The target is a fibronectin type-III domain-containing protein from Sauria, possibly just one domain of it: MPDFINYTPASPSAPRVVDTTMHSISLAWSKPTYDGGADLLGYVLEMKEEGSEQWYRAHTTATLRNAEFIVTGLKTNQKYQFRVAATNVNGMSEFSESSAEIEPVERIGNLKT

The starting binder is an antibody Fv: VH: QVQLVQSGGGVVQPGRSLKLSCLASGYSSDYGYMNWVKQRPGRGLEWIGRILADFDLRHYNQDFKDRFTISRDKSKNTLYLQMNSLRPEDTAVYYCARYVNISMADWGQGTLVTVSS VL: DIQMTQSPSTLSASVGDRVTITCKASENLYDGVSWYQQKPGKAPKLLIYGISKLETGVPSRFSGSGSGTDFTLTISSLQPDDFATYYCGQYYNLTYTFGQGTKVEVK

Structure prediction before any mutation:
């Protein structure tokens, strides 16, 4: 291994909601502007329910390979927030800022009038 | 209402390139994915790929990823399909479509591309 | 990637018939399956999303059902406007896949 200083990545952008159903939320984010001097290995996406202080991992795998993910199995009439961190061989970035609160709804996005 | 207005088709020789356009309006650009879909004469629908423009996130059907590139100009709200090294089997109608709410909810009118010598 | 196997490829039917079209996915699916109608010279039109939800303006004679790997589009009483080609489709693992299509034609 080279004897040089490498860093963890910079934080990704906050996740943005790009689609929903009654039981799912599709999210995407921008990768870090700086990878820490080593290739990104993936992302860790966390979520919490409205009214809870507990963040938990939104996926069953250790990390996500892509800067997007569909969170399934969600409760109706429940708001959620999301945050994401990037990883490289040197560790995990700080988490992004949290997303806005969003609940799964049948149709998202609408015609402008 | 959502409108997807397509342009840019035509007749081209094999080995040449062509860029198709899809002008979008009438929806919040914050949601959904923009897609390209191919349909050869008398054949079924074949998904080419999609873009989530705000994040420059693109995914392609493996059959197209080497020769086709999807892009978007946010200022013009226009989706593009760059097709390179065209072959006779690329002769088809090409649709742009908006994926939202787990479906291809909105479709352009289609653009015919003919590749012949 | 996922495969969607649609059957039959062609179906001859008369006005008033009950028409059933099936779509089989190579992997278990949740609520991502949609159905589309396409008439000659026209773009596809969304009929059913989320397995069983009717898109706005779609007649109630159209219905969708299924779970796991097996999904069905049913037309309870075929009308003249329903002679068309039908496709299932679904998004999985960042890619989208259509079935091969079913042409419903006049008997």
């Amino acid at each position: 291994m080279p004897d040089f200083i490498n860093y963890t990545p910079a934080s990704p952008s906050a996740p943005r909601v790009v689609d929903t159903t009654m039981h799912s939320i599709s999210l995407a984010w921008s990768k870090p502007t700086y990878d820490g001097g080593a290739d990104l290995l993936g992302y860790v996406l966390e979520m919490k329910e409205e009214g809870s202080e507990q963040w938990y991992r939104a996926h069953t795998t250790a990390t996500l390979r892509n800067a997007e993910f569909i969170v399934t199995g969600l409760k109706t009439n429940q708001k959620y927030q999301f945050r994401v961190a990037a990883t490289n061989v040197n560790g995990m970035s700080e988490f992004s800022e949290s997303s806005a609160e969003i609940e799964p709804v049948e149709r998202i996005g609408n015609l402008k009038t | 209402q959502v409108q997807l207005v397509q342009s840019g088709g035509g007749v081209v020789q094999p080995g040449r390139s062509l860029k198709l356009s899809c002008l979008a309006s009438g929806y919040s650009s914050d949601y959904g994915y923009m897609n390209w879909v191919k349909q050869r004469p008398g054949r079924g629908l074949e998904w080419i790929g999609r873009i989530l423009a705000d994040f420059d996130l693109r995914h392609y059907n493996q059959d197209f990823k080497d020769r086709f590139t999807i892009s978007r100009d946010k200022s013009k709200n226009t989706l593009y399909l760059q097709m390179n090294s065209l072959r006779p089997e690329d002769t088809a109608v090409y649709y742009c479509a908006r994926y939202v709410n787990i479906s291809m909810a909105d479709w352009g009118q289609g653009t015919l591309v003919t590749v012949s010598s | 990637d996922i495969q969607m196997t649609q059957s039959p490829s062609t179906l001859s039917a008369s006005v008033g018939d009950r028409v059933t079209i099936t779509c089989k996915a190579s992997e278990n699916l949740y609520d991502g399956v949609s159905w589309y109608q396409q008439k000659p010279g026209k773009a596809p039109k969304l009929l059913i999303y989320g397995i069983s939800k009717l898109e706005t303006g779609v007649p109630s004679r159209f219905s969708g059902s299924g779970s796991g790997t097996d999904f069905t589009l049913t037309i309870s009483s075929l009308q003249p406007d329903d002679f068309a080609t039908y496709y299932c489709g679904q998004y999985y693992n960042l890619t989208y896949t259509f079935g091969q299509g079913t042409k419903v034609e006049v008997k």

Numbering runs sequentially along each chain, with no antibody scheme. Binder residues are marked VH or VL, and unmarked residues are the target's. All structures and binding outcomes here are computational estimates, and none has been measured.

The site spans target strands around Arg16 to Thr21, Ala28 and Glu68 to Ile70, plus neighbouring loops and the segment around Glu106 and Arg107. VH CDR1 and CDR2 cover Arg16, Val18 and Glu68, VH CDR3 lies along Asp19, and VL reaches Ile70, Glu106 and Arg107. Each variant is compared with the template, the best design so far, which is initially the starting Fv.

## Variant 1

The replacements are VH Tyr27His, VH Phe55Asn and VL Tyr49Gly. VH Tyr27 grazes Leu111 and Lys112, VH Phe55 rests against Arg16, Ala28, Trp29 and Ser30, and VL Tyr49 hydrogen-bonds to Glu106 while lying against Arg107.

The modelled interface deteriorates sharply, and no reliable pose emerges. Removing two well-packed rings is a plausible cause, though their effects cannot be separated.

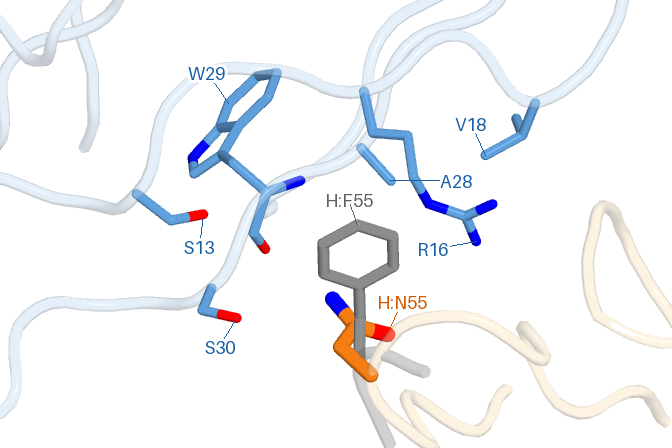
VH Phe55Asn laid onto the template's pose near Arg16, Ala28 and Trp29, with the old side chain gray, the new one orange and target residues blue. Here and below, any dashes link polar atoms that lie close in one sampled model; only those that persist from model to model count as bonds in the text.

## Variant 2

VH Asp54Gln changes a salt-bridge partner of Arg16, and VH His59Asn changes a hydrogen-bond partner of Glu68.

The pair is predicted to be neutral. VH Gln54 only brushes Arg16, and VH Asn59 makes no lasting contact. Both original bonds may be dispensable because the template has other partners for these charges, including VH Asp30 and VH Arg50.

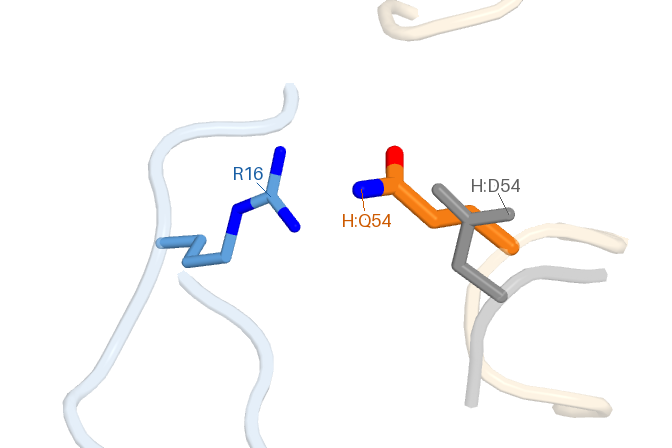
VH Asp54Gln beside Arg16.

## Variant 3

VH Gly32Ala alters a residue whose backbone bonds to that of Val18. VH Phe55Asp replaces the ring on the Arg16 and Ala28 to Ser30 patch.

Together they are predicted to be strongly deleterious, leaving the docking uncertain. Aspartate might pair with Arg16, but it covers little surface and is costly to bury. The alanine could also contribute.

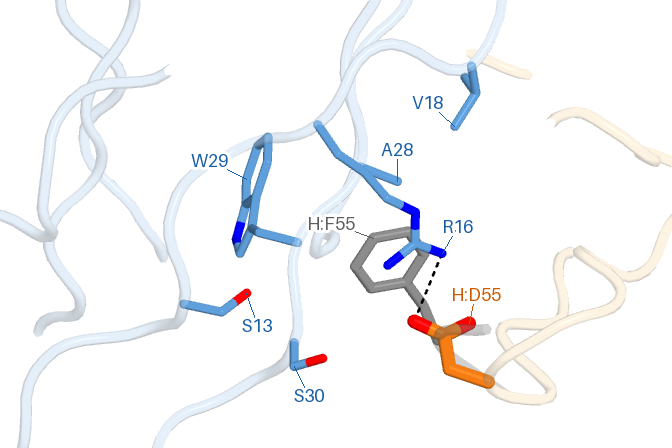
VH Phe55Asp with Arg16, Ala28, Trp29 and Ser30.

## Variant 4

This variant combines VH Tyr31Asn, VH Leu57Asn and VL Lys53His. VH Tyr31 sits against Val17, Val18, Ile108 and Gly109, VH Leu57 against Ala67 and Glu68, and VL Lys53 just reaches Glu106.

The modelled interface deteriorates, and the complex has no dependable geometry. Swapping two packing side chains for small amides probably sacrifices nonpolar contact.

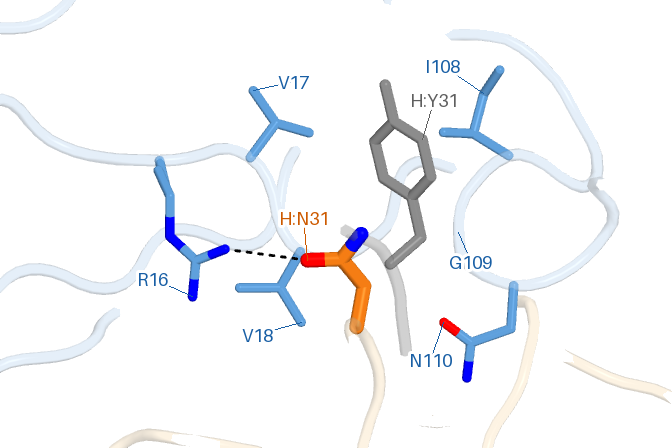
VH Tyr31Asn near Val17, Val18, Ile108 and Gly109.

## Variant 5

VH Gly32Asn revisits the backbone contact with Val18, alongside VH Arg98Lys, where the arginine skims Gly109.

The predicted effect is neutral. Neither new residue holds a contact, and VH Tyr31 leaves Ile108 and Gly109. However, VL Lys53 gains a salt bridge to Glu106, and VH Asn101 moves its hydrogen bond from the Glu106 backbone to that of Arg107. These shifts may balance out. Glycine is apparently not required, which makes VH Phe55Asp the likelier problem in variant 3.

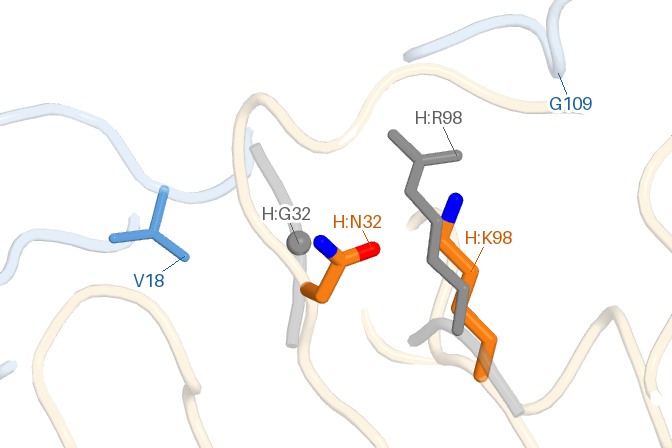
VH Gly32Asn and VH Arg98Lys with Val18 and Gly109.

## Variant 6

VL Tyr49Gln replaces the framework ring at Glu106 and Arg107, while VL Leu94His replaces a leucine lying against Asn66 and Glu68.

The prediction is strongly deleterious, with no trustworthy pose. Glutamine can hydrogen-bond but offers arginine no aromatic face, and histidine is more polar than leucine. Either change could be responsible.

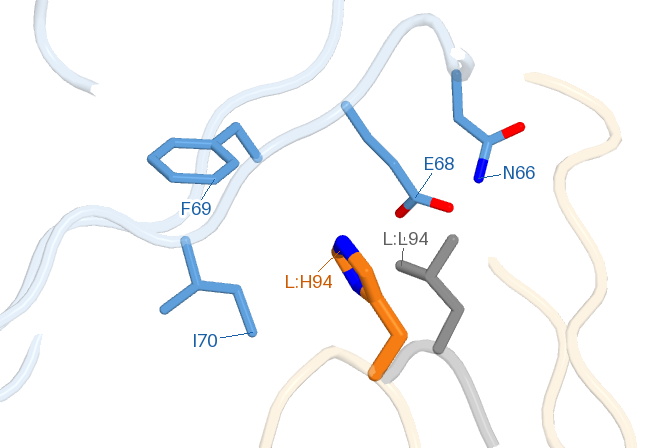
VL Leu94His near Asn66, Glu68 and Ile70.

## Variant 7

VH Gly32Ser, at the Val18 backbone contact, comes with VH Arg50Lys, at a salt bridge to Glu68.

Overall, the modelled interface holds level. VH Lys50 keeps the bridge, suggesting that either positive side chain serves. VH Ser32 has no persistent contact and VH Tyr31 loses much of its packing, perhaps offset by new contacts to Glu106 and Arg107.

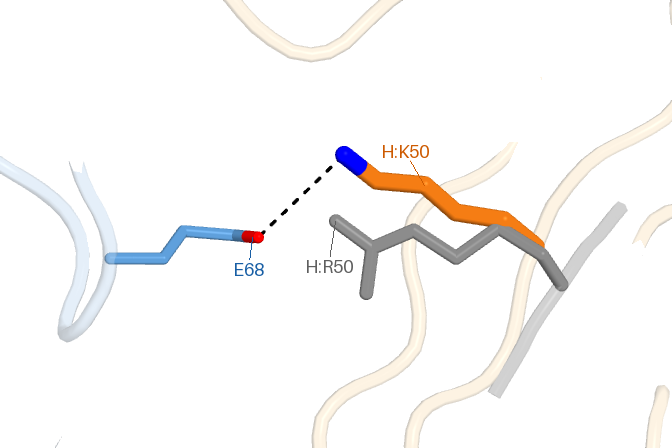
VH Arg50Lys beside Glu68.

## Variant 8

VH Tyr27Asp and VH Ser28Tyr lie at the rim, where the tyrosine grazes Leu111 and Lys112 and the serine grazes Lys112.

These replacements are predicted to be neutral. VH Asp27 still only skims Lys112, and VH Tyr28 finds no regular partner. This edge seems to contribute little, so VH Tyr27His is an unlikely explanation for variant 1.

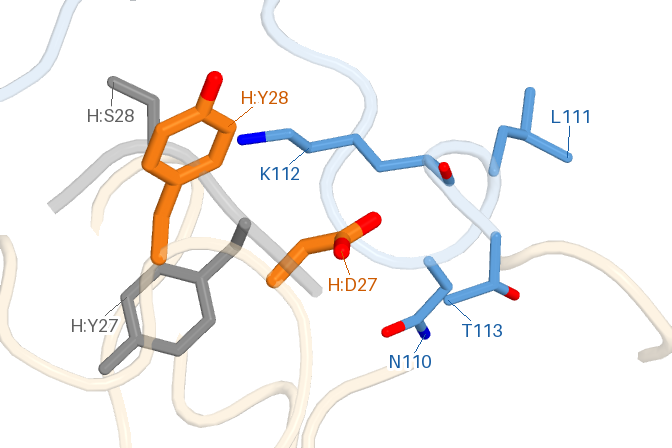
VH Tyr27Asp and VH Ser28Tyr alongside Asn110 to Thr113.

## Variant 9

Here the replacements are VH Asp30Ala, VH Arg98Leu and VL Tyr49Asp. VH Asp30 holds Arg16 through a salt bridge and a backbone hydrogen bond, VH Arg98 skims Gly109, and VL Tyr49 engages Glu106 and Arg107.

The modelled interface deteriorates severely, and the Fv cannot be placed with confidence. A salt-bridge partner disappears, and the new aspartate may repel Glu106. Every variant lacking VL Tyr49 has fared this badly, although always with other replacements present.

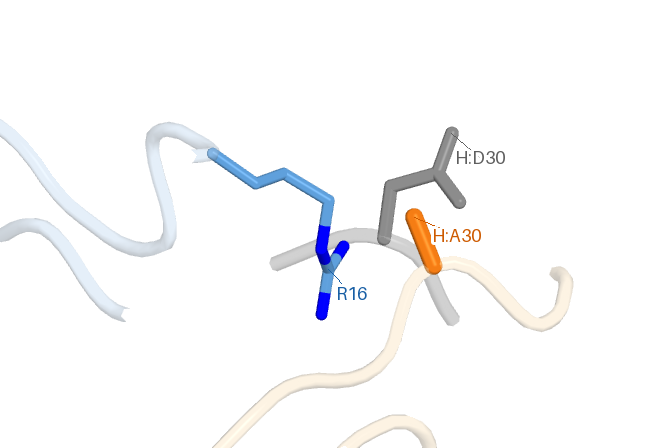
VH Asp30Ala laid onto the template's pose beside Arg16.

## Variant 10

VH Ile102Leu changes a residue that touches Thr21 and bonds to Asp19 through its backbone. VL Tyr91Ala removes a ring resting on Ile70.

The modelled interface improves greatly, and this variant becomes the template. VH Leu102 keeps both contacts, while VL Ala91 has no stable one. VL Tyr30 gains packing on Gly73, and VH Tyr31 leaves Val18, Ile108 and Gly109. These contacts alone do not explain the gain. Less bulk may let the Fv seat better, but neither replacement is tested alone.

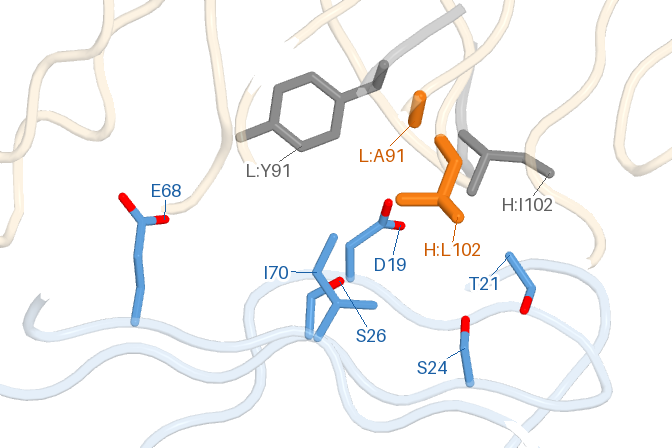
VH Ile102Leu and VL Tyr91Ala near Asp19, Thr21 and Ile70.

## Variant 11

VH Val100Ile enlarges a side chain that just reaches Asp19, Arg107 and Ile108. VL Tyr30Phe removes the hydroxyl from a ring against His23, Thr72 and Gly73.

The pair is predicted to be beneficial, and both replacements enter the template. VH Ile100 now packs against Ile108, while VL Phe30 keeps Thr72. The extra carbon may improve hydrophobic contact, though the phenylalanine could share the credit.

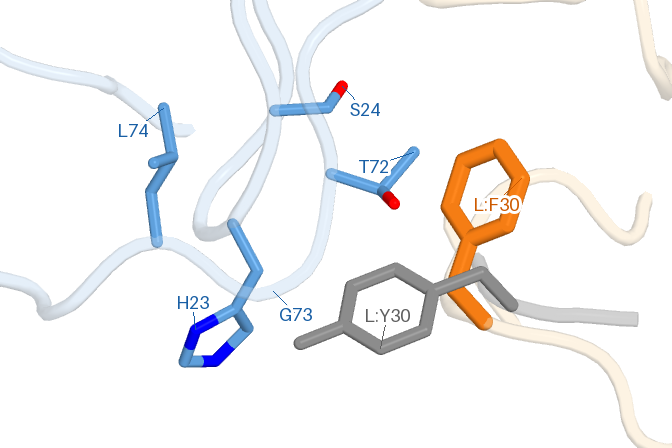
VL Tyr30Phe near His23, Thr72 and Gly73.

## Variant 12

VH Tyr99Ile changes a residue in glancing contact with Asp19. VL Asp31Tyr replaces a carboxylate that hydrogen-bonds to Thr21 and the His23 backbone.

This combination is predicted to be deleterious. VH Ile99 still only grazes Asp19. VL Tyr31 gives up both bonds and settles on Thr72, which VL Phe30 loses. Trading polar bonds for a contact the template already had may account for the decline.

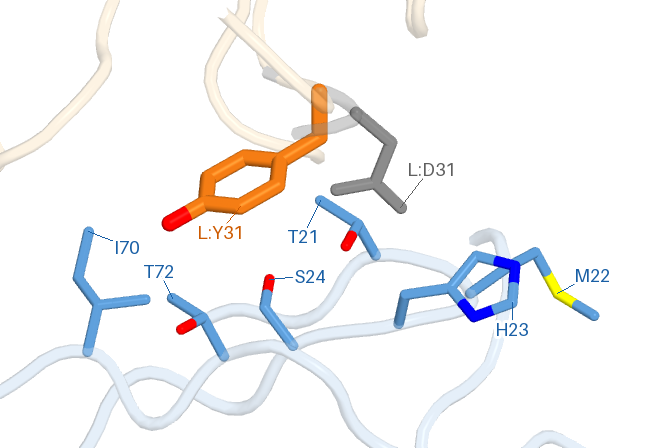
VL Asp31Tyr near Thr21, His23 and Thr72.

## Variant 13

VH Leu57Val shortens the side chain on Ala67 and Glu68, and VH Leu102Arg puts a charge at the Asp19 and Thr21 contact.

The modelled interface deteriorates markedly. VH Val57 hardly reaches Glu68. VH Arg102 retains the backbone bond and Thr21 packing but forms no salt bridge, and neighbouring VH Asn101 loses hydrogen bonds to the Thr20 and Glu106 backbones. Both lost packing and a poorly accommodated charge are plausible causes.

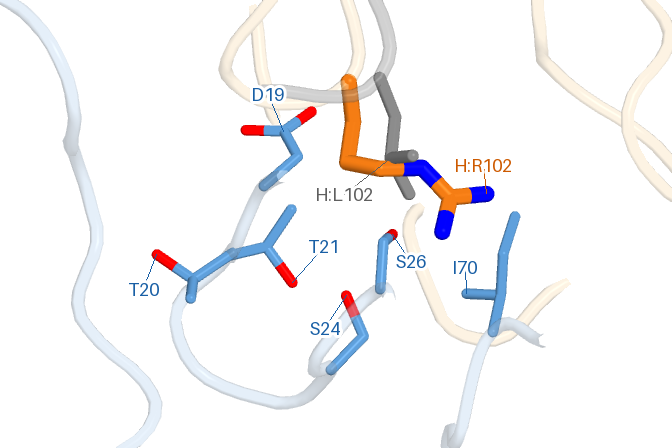
VH Leu102Arg near Asp19, Thr21 and Ile70.

## Variant 14

VH Phe55Leu, VL Asp31Tyr and VL Asn93Asp come together. VH Phe55 covers Arg16, Ala28 and Trp29, VL Asp31 bonds to Thr21 and His23, and VL Asn93 has no consistent partner.

The set is predicted to be neutral. VH Leu55 covers Ala28 to Ser30, suggesting that this patch accepts a sizeable hydrophobe without a ring. VL Asp93 brushes Ile70. VL Tyr31 again forfeits the hydrogen bonds, but now reaches Ile70 as well as Thr72 without displacing VL Phe30, which may compensate.

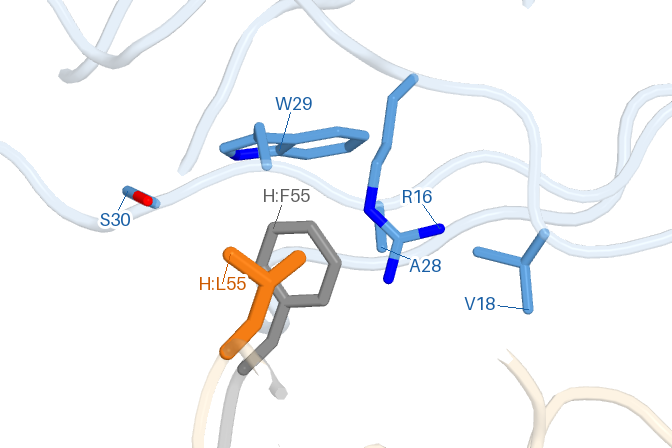
VH Phe55Leu with Arg16, Ala28, Trp29 and Ser30.

## Variant 15

VH Ser29Phe, at a position with no regular target contact, joins VH Tyr99Ile at the edge of Asp19.

The modelled interface is about as good as the template's. VH Phe29 finds no partner, and VH Ile99 remains marginal. VH His59 loses Asn66 and Glu68, possibly balanced by a salt bridge from VL Lys53 to Glu106.

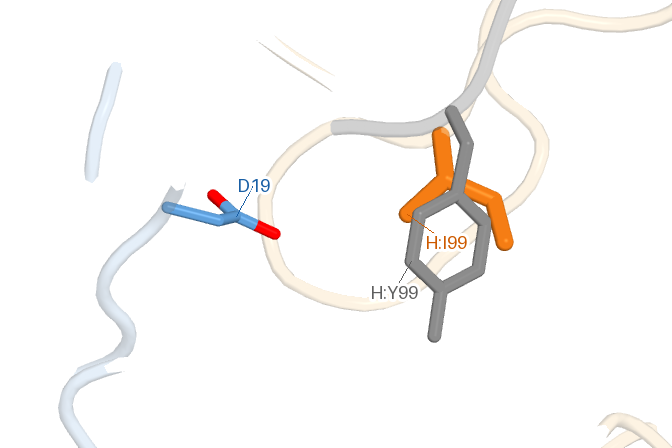
VH Tyr99Ile beside Asp19.

## Variant 16

VH Ser28Asn and VH Gly32Tyr change residues with no sustained target contact in this template. They accompany VH Tyr99Ile, where the tyrosine grazes Asp19.

The modelled interface improves, and all three are carried forward. VH Tyr32 lightly touches Arg107 and Asn110, VH Asn28 stays unengaged, and VH Ile99 still grazes Asp19. VH Asn101 gains a bond to the Arg107 backbone and loses one to Thr20, while VH His59 lets go of Asn66 and Glu68. The new ring may help, but such light contacts do not clearly explain the gain.

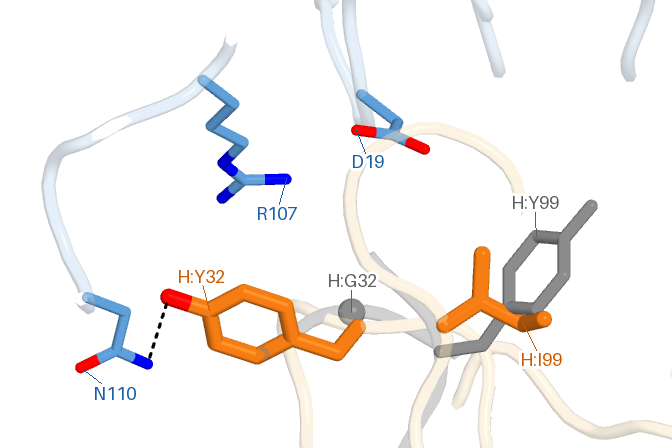
VH Gly32Tyr and VH Tyr99Ile with Asp19, Arg107 and Asn110.

## What the predictions favor

Variant 16 is the best design overall, with a confidently modelled interface that is much improved over the start: VH: QVQLVQSGGGVVQPGRSLKLSCLASGYNSDYYYMNWVKQRPGRGLEWIGRILADFDLRHYNQDFKDRFTISRDKSKNTLYLQMNSLRPEDTAVYYCARIINLSMADWGQGTLVTVSS VL: DIQMTQSPSTLSASVGDRVTITCKASENLFDGVSWYQQKPGKAPKLLIYGISKLETGVPSRFSGSGSGTDFTLTISSLQPDDFATYYCGQAYNLTYTFGQGTKVEVK

It carries Ser28Asn, Gly32Tyr, Tyr99Ile, Val100Ile and Ile102Leu in VH, and Tyr30Phe and Tyr91Ala in VL.

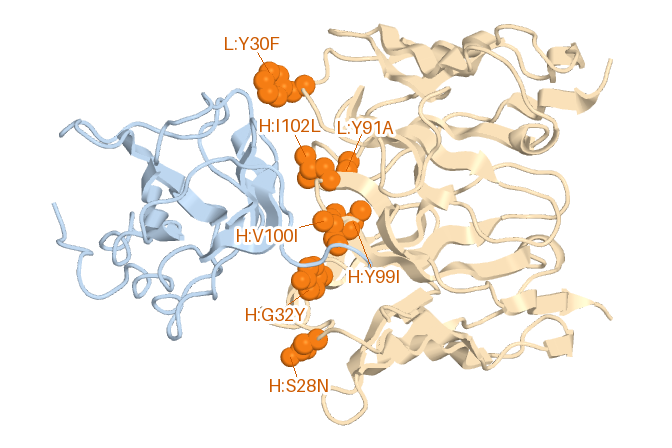
The whole final complex, with the target pale blue, the binder pale orange and side chains that differ from the start as orange spheres.

Because replacements come in groups, the preferences at each position are inferences. The predictions favor hydrophobic coverage: phenylalanine or leucine at VH 55 over Ala28 and Trp29, leucine at VH 57 and VL 94 around Glu68, and VH Tyr33 and VH Leu52 on Val18. The best combinations also pair leucine at VH 102 with a small VL 91 near Thr21 and Ile70, and use isoleucine at VH 100 and phenylalanine at VL 30.

For polar contacts, the models favor arginine or lysine at VH 50 opposite Glu68, tyrosine at VL 49 for Glu106, and the backbone bonds from VH 101 and VH 102 to Asp19. Aspartate at VL 31 suits Thr21 and His23, though one combination tolerates its loss. VH 27 to 29, VH 54 and VH 59 appear permissive.

The predictions argue against small polar residues at VH 55, shortening VH Leu57, arginine at VH 102, and removing the VL Tyr49 ring.